# Fitting a minibinder to a Ralstonia DUF4304 protein

A surface that mixes exposed aromatic rings with charged side chains poses a double problem. A binder has to cover the rings, yet it must also repay any polar group that it strips of water. The site on this target, a DUF4304 domain-containing protein from Ralstonia, was such a surface, with phenylalanines in its loops and arginines along its strands and helices.

The target sequence was: MLPVEAQFAPGLKALGFKKNASTWTRETSDAFQVVNLQKSAFGEQVYVNVAVYLKALGDETSPPEHRCHIRARLERIAPESVSEEIRSLNASLPMPALLLSALLDRAVAWLERVSSRPGLDSFVESAMAKLCFVHVKVRAHLTTFTPEG

The starting minibinder, with 74 residues and three helices, was: HPLTPKQIFYLDDAAQAQRTVAALEATDDPEERAEHEAELNMIVSFFLDYGYVPKGKTPKERAESVIRAFPASQ

This is the structural model for those sequences.
């Protein structure tokens, strides 16, 4: 277990996520919310991936991060003030407690935004969505099921 | 040759792009191809932060242009 992985585990568990290897998953009524830690193949960097699997778009019951419909690297959706620190996450070193708290808050806020219909509607039109993977079925679904018709 | 942190980011992103290009070339399913092209567009956006301007009409061409421009092998 990586030092940063051990630091993420208690906070994610307290928020209702269940861990399997380097991946944490939380189920809501409409989605699976996923946090994944990925070690660099070439160095010591650790990437934090966040993802949402929308139940309306598929039948997975334990979706891996790469099969989720909306996916992002955390440093790309975080404020610039913390993005550089996220890019400095290291497989061999723990992170400062204030950074950990900021990362968890940002990851959960993004996951909750894209897991709700109003949040997802605003997200897909945002500049932030251009920095993320958005499955083609997501936009098709939103235009088909407009809340007011 | 020791790699800088920036070169390591580029290698991870370039490797992901190369795998995605291979997956795109391995399928004729239009939906799967669209998924892979969306992923390439996301990955290519990471290279803009470091001044690599993607070139080409398709997501594949743009991805290949930034993969070839990466200086880690130089």
């Amino acid at each position: 277990m990586l030092p940063v992985e051990a630091q993420f585990a208690p906070g994610l568990k307290a928020l209702g996520f269940k861990k399997n290897a380097s991946t944490w998953t939380r189920e809501t009524s409409d989605a699976f919310q996923v946090v994944n830690l990925q070690k660099s193949a070439f160095g010591e960097q650790v990437y934090v991936n966040v993802a949402v699997y929308l139940k309306a778009l598929g039948d997975e019951t334990s979706p891996p991060e790469h099969r989720c419909h909306i996916r992002a690297r955390l440093e790309r959706i975080a404020p610039e003030s913390v993005s550089e620190e996220i890019r400095s996450l290291n497989a061999s070193l723990p992170m400062p407690a204030l950074l950990l708290s900021a990362l968890l808050d940002r990851a959960v806020a993004w996951l909750e935004r894209v897991s709700s219909r109003p949040g997802l509607d605003s997200f897909v039109e945002s500049a932030m969505a251009k920095l993320c993977f958005v499955h083609v079925k997501v936009r098709a679904h939103l235009t088909t099921f407009t809340p007011e018709g | 040759h020791p790699l800088t942190p920036k070169q390591i980011f580029y290698l991870d992103d370039a490797a992901q792009a190369q795998r995605t290009v291979a997956a795109l070339e391995a399928t004729d399913d239009p939906e799967e191809r669209a998924e892979h092209e969306a992923e390439l567009n996301m990955i290519v956006s990471f290279f803009l932060d470091y001044g690599y301007v993607p070139k080409g009409k398709t997501p594949k061409e743009r991805a290949e242009s930034v993969i070839r421009a990466f200086p880690a092998s130089q």

All structures and binding effects described here were inferred by computation, not observed in experiments. Each variant was built on, and compared with, the best design so far, called the template.

## 1. L11F, D12N and E35D

In this binder, L11F, D12N and E35D were predicted to reduce binding sharply. On the template's first helix, L11 and D12 lay against target F42, and D12 hydrogen-bonded to target S40, Y47 and the backbone of A41. On the second helix, E35 bonded to target H135. The variant could not be placed reliably, so its new contacts were unknown, and it was dropped.

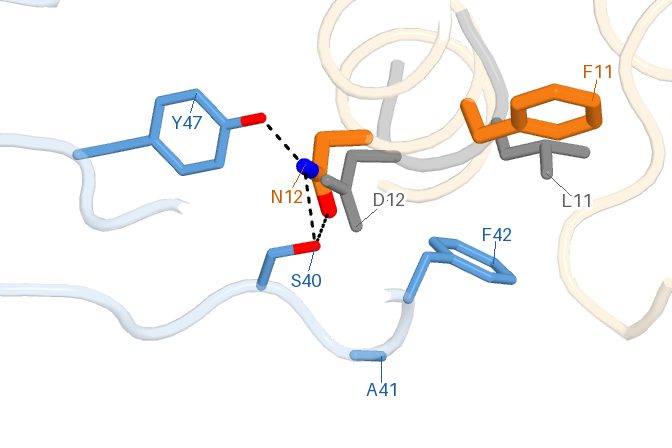
Binder changes D12N and L11F are shown near target S40, A41, F42 and Y47, with old side chains gray, new ones orange and target residues blue. Only one of the repeated predictions is pictured each time, with dashes for its possible hydrogen bonds; a bond that most other predictions lack is treated as absent in the text.

## 2. L11A and D12E

L11A with D12E rendered the binder, by prediction, far less potent than the template. No dependable binding geometry emerged. Alanine offered less surface to target F42, while glutamate kept the charge of binder D12 but carried it farther out. Either could have mattered, and neither was kept.

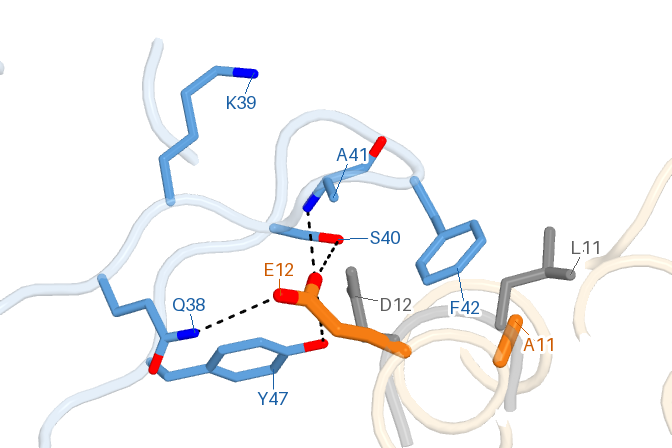
Binder changes D12E and L11A appear beside target S40, A41, F42 and Y47.

## 3. L11W and D12L

Once L11W and D12L were introduced, the modelled binder bound much more loosely. Its position was uncertain, but leucine could not have supplied aspartate's hydrogen bonds to target S40, A41 and Y47. A larger ring in place of binder L11 evidently did not compensate, and the template stood.

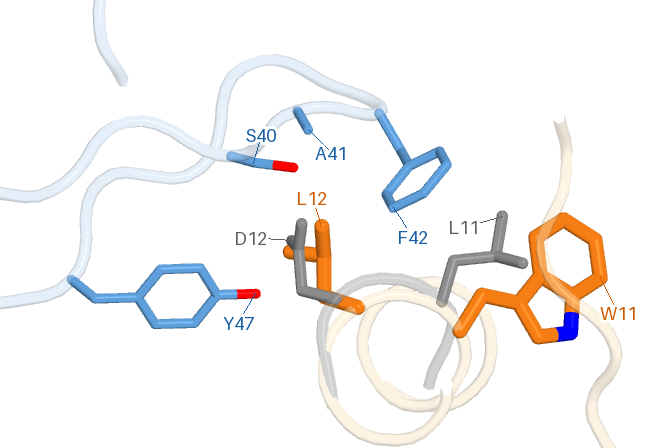
Binder changes D12L and L11W are overlaid on the earlier design's pose, near target S40, A41, F42 and Y47.

## 4. D12F and E39D

Here D12F and E39D greatly reduced predicted binding. Binder E39 had formed a salt bridge with target R71 while resting against target F133. The shorter aspartate may have fallen short of that arginine, and phenylalanine removed the polar group at binder position 12. With no trustworthy complex, both explanations remained inferences. The pair was discarded.

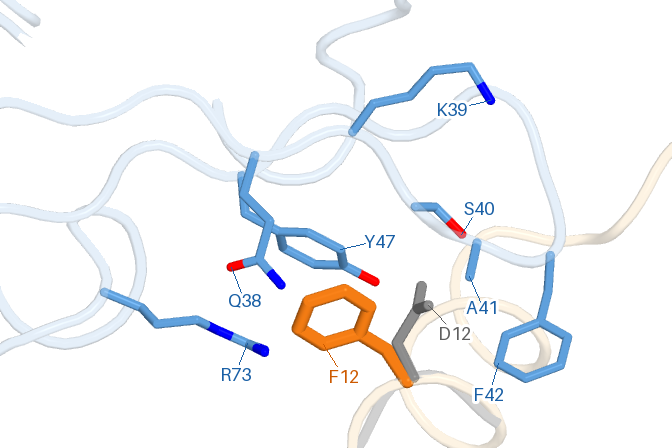
Binder change D12F is overlaid on the earlier design's pose, among target S40, F42, Y47 and R73.

## 5. E31K and E39R

E31K and E39R left the binder far less potent than the template in the prediction. The original glutamates had paired with target K137 and R71, respectively. Reversing their charges plausibly turned attraction into repulsion, although no reliable structure was obtained to show it. Both glutamates stayed.

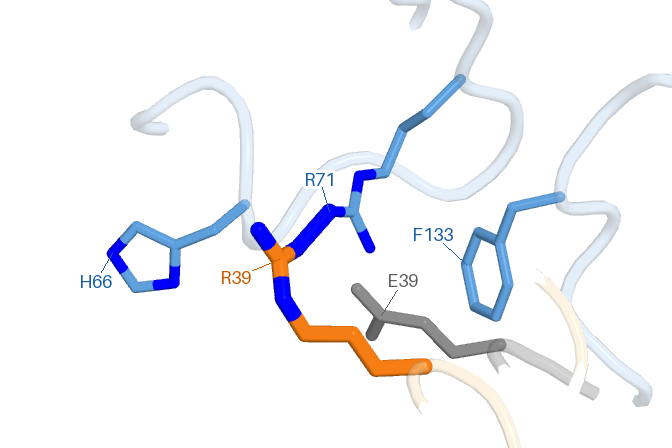
Binder change E39R is shown with target H66, R71 and F133.

## 6. A34L, A38L and E39K

With A34L, A38L and E39K in place, the binder was expected to bind far more loosely. In the template, A34 had grazed target V136, and A38 had sat against target F133. The variant found no convincing placement and was set aside. A lysine facing target R71 was one suspect, and crowding by the leucines was another.

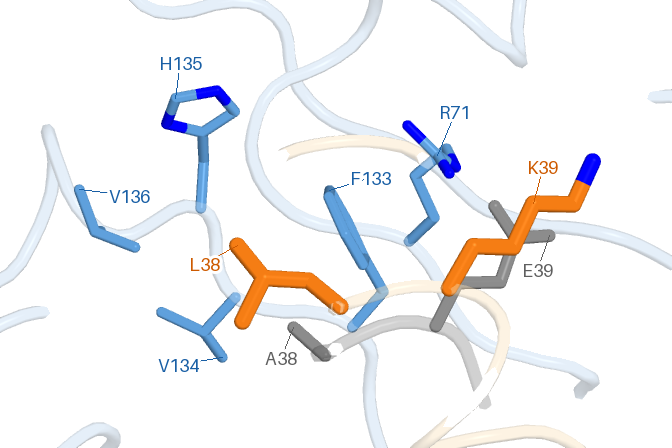
Binder changes A38L and E39K appear near target R71, F133 and V136.

## 7. D12Q, E31L and Y50E

Together, D12Q, E31L and Y50E cut computed binding severely. They removed the binder's negative charges beside target S40 and K137, and added one at a position that had lacked a lasting target contact. The bound arrangement was unresolved, and the template was retained.

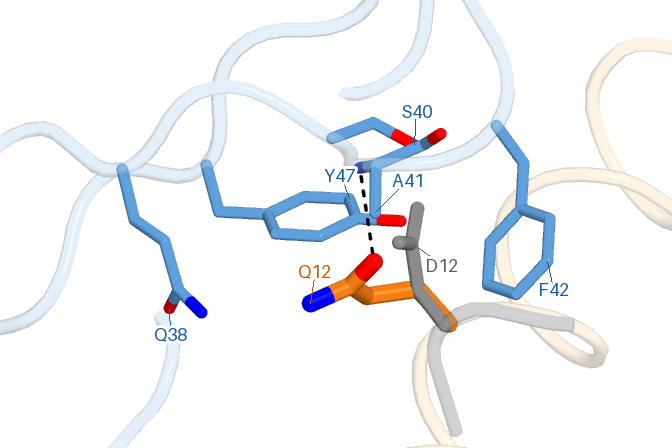
Binder change D12Q is shown among target Q38, S40, A41, F42 and Y47.

## 8. P5L, F9I and D12Y

P5L, F9I and D12Y made the binder much less potent than the template, as modelled. Binder P5 had only brushed target Q45, whereas F9 had lain against target Q45, Y47 and R87. The new contacts could not be assigned, and the variant was rejected. Every replacement of binder D12 so far had accompanied a large loss, though never as the sole change.

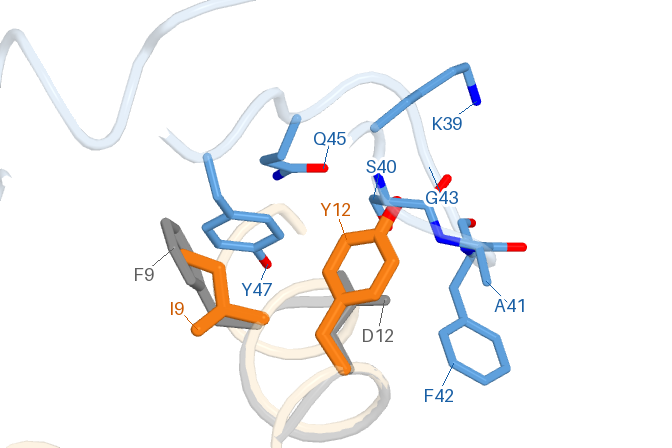
Binder changes D12Y and F9I are overlaid on the earlier design's pose, beside target S40, F42, Q45 and Y47.

## 9. P5R and V53T

Once P5R and V53T were made, the binder was predicted to bind more tightly. Where proline had scarcely reached the target, R5 extended from the first helix along target Q45, R87 and S88, forming a salt bridge with E84 and a hydrogen bond with S88. Binder loop position 53 had no persistent contact before or after, so arginine was the likelier contributor. Both changes entered the template.

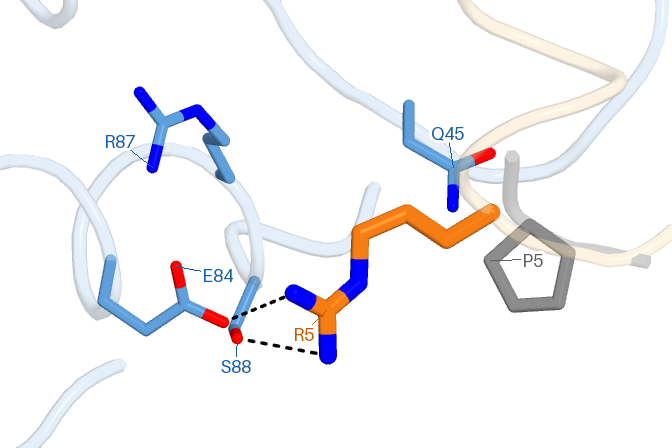
Binder change P5R is shown with target Q45, E84, R87 and S88.

## 10. R5L and S45Q

In this binder, R5L and S45Q strongly reduced predicted binding. Leucine still touched target Q45 but lost the contacts with target E84, R87 and S88. Binder position 45 merely skimmed target K130 and L131 in either form. This suggested that a long polar side chain was useful at binder position 5, and the template was kept.

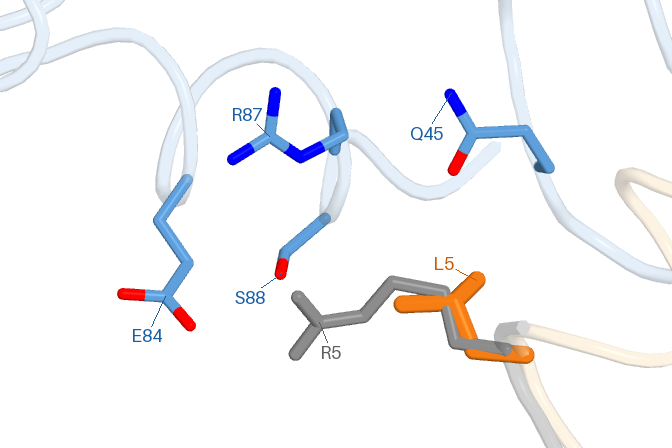
Binder change R5L appears beside target Q45, E84, R87 and S88.

## 11. E35D and D49M

E35D and D49M rendered the modelled binder less potent than the template. Binder D35 gained hydrogen bonds to target H135 and the backbone of V136, along with contact to F133. Binder M49, however, gave up the salt bridge to target R76 and hardly reached target L131. The lost charge pair may have outweighed the gains, and neither change was carried forward.

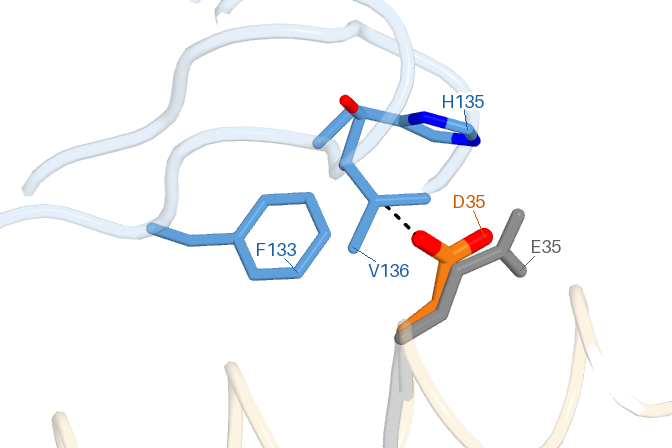
Binder change E35D is shown near target F133, H135 and V136.

## 12. A38V and M42W

With A38V and M42W installed, the binder was computed to bind far more tightly. Both positions lay on the second helix, and valine preserved alanine's contact with target F133. Tryptophan covered target C132 and F133, as methionine had, but also reached target R71 and A72 and hydrogen-bonded to the backbone of L131. Its broad ring and NH donor plausibly suited this partly polar patch, although its effect was not separated from valine's. Elsewhere, the binder's own A72 met target F42. This variant became the template.

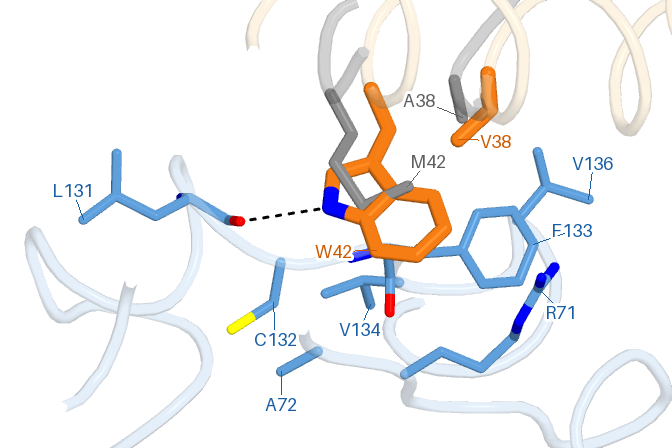
Binder changes M42W and A38V appear with target R71, A72, L131, C132 and F133.

## 13. L3M and F9R

L3M and F9R did not appreciably alter predicted binding. Binder loop position 3 remained at the fringe of target F42. Binder R9 gained a salt bridge to target E75 and a hydrogen bond to the backbone of target R87, but approached the positive target R73. Meanwhile, binder R5 lost its bonds to target E84 and S88. Gains and costs may have cancelled, and the template was unchanged.

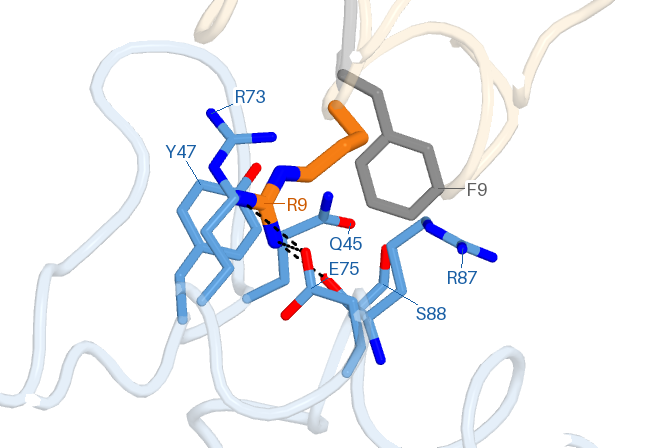
Binder change F9R is shown among target Y47, R73, E75 and R87.

## 14. F9Q, E31D and A72F

F9Q, E31D and A72F left the binder about as potent as the template, by computation. Binder Q9 stayed against target Y47 and hydrogen-bonded to target E75. Binder D31 lost the bridge to target K137, and F72 lost touch with target F42. A new salt bridge between binder D49 and target R87 may have helped offset these losses. The changes were not retained.

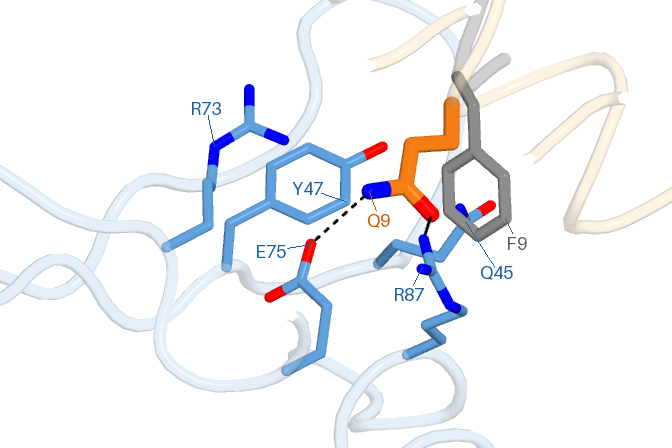
Binder change F9Q appears near target Y47, R73, E75 and R87.

## 15. D12E and E35P

After D12E and E35P, the binder was predicted to bind more loosely. Binder E12 kept the hydrogen bonds to target S40 and A41 but exchanged the one to Y47 for one to Q38. Proline lost the hydrogen bond to target H135 and may have strained the second helix. Binder R5 also let go of target E84. No single cause could be assigned, and the template stood.

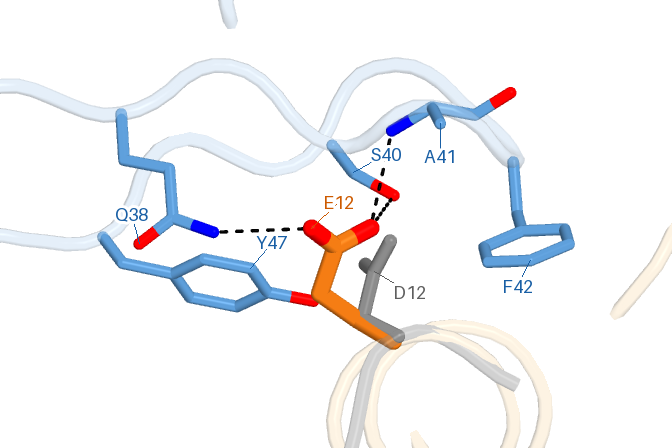
Binder change D12E is shown with target Q38, S40, A41, F42 and Y47.

## 16. F9R, I67V and P71Y

In this binder, F9R, I67V and P71Y boosted predicted binding. Binder R9 again paired with target E75 close to R73, while binder R5 traded its bonds to target E84 and S88 for a backbone hydrogen bond to Q45. Positions 67 and 71, on the binder's third helix, made no sustained target contact before or after. Because F9R had made similar contacts in variant 13 without a gain, the interface did not explain the improvement. All three changes joined the template.

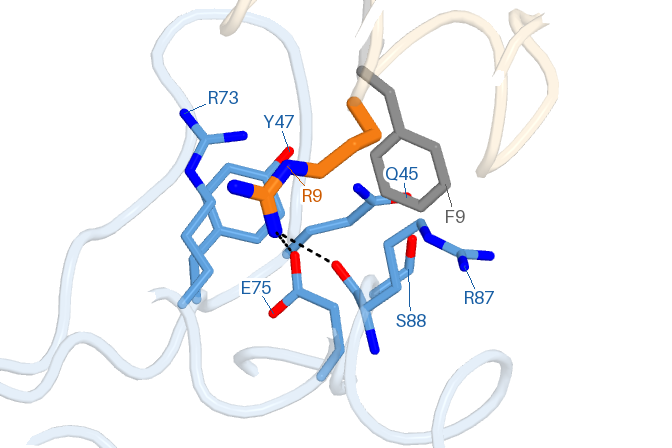
Binder change F9R appears beside target Q45, Y47, R73, E75 and R87.

## 17. R5H and F46V

R5H and F46V rendered the binder less potent than the template in the prediction. Histidine preserved arginine's contacts with target Q45 and S88 and added a hydrogen bond to E84. Valine still touched target R76 but, unlike phenylalanine, missed R73. Binder R9 also lost its bond to the backbone of target R87. These losses may have explained the decline, and the variant was dropped.

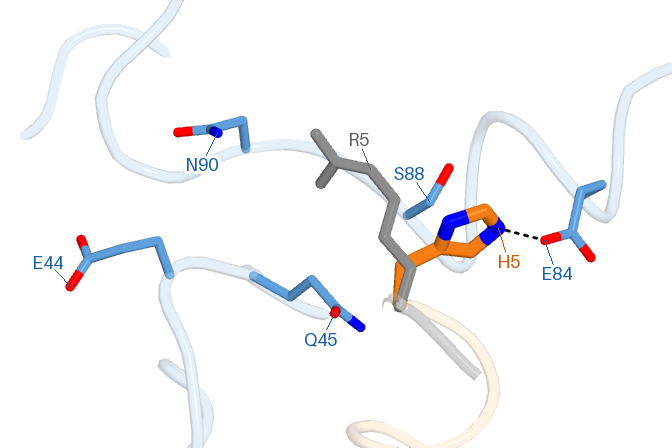
Binder change R5H is shown near target Q45, E84 and S88.

## What the target wanted from a binder

Variant 16 was the best design overall, carrying P5R, F9R, A38V, M42W, V53T, I67V and P71Y. It was predicted to bind far better than the starting design, and its interface was modelled with confidence.

Its sequence was: HPLTRKQIRYLDDAAQAQRTVAALEATDDPEERAEHEVELNWIVSFFLDYGYTPKGKTPKERAESVVRAFYASQ

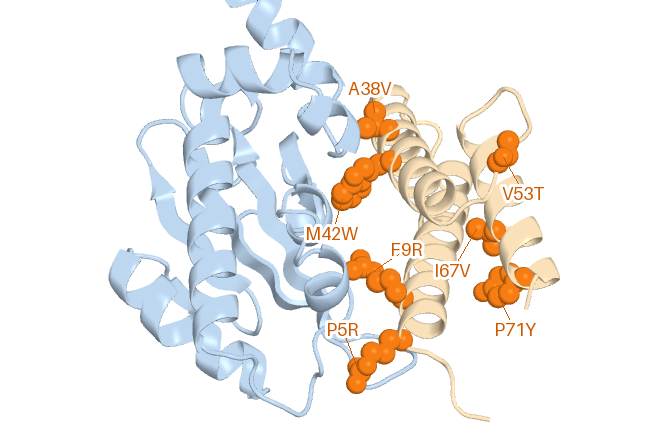
The whole final complex is shown with the target pale blue, the binder pale orange and the side chains that differ from the start as orange spheres.

On the binder's first helix, the predictions favored arginine at position 5 and aspartate at 12, the latter bonding to target S40, A41 and Y47. Nonpolar binder residues I8, L11 and A15 covered target F42, and binder D13 paired with target R73. Position 9 accommodated phenylalanine, glutamine or arginine.

On the second helix, they favored valine at 38 together with tryptophan at 42, against target F133. The best design also kept acidic E39 and D49 opposite target R71 and R76, E35 beside target H135, and aromatic F46 across target R73 and R76. The bridge from binder E31 appeared more dispensable.

Since changes always came in groups, the cautions were inferences. The predictions argued against replacing binder D12, putting a positive charge at 39, using leucine at 5, shrinking the ring at 46 to a small aliphatic group, or removing the acid at 49.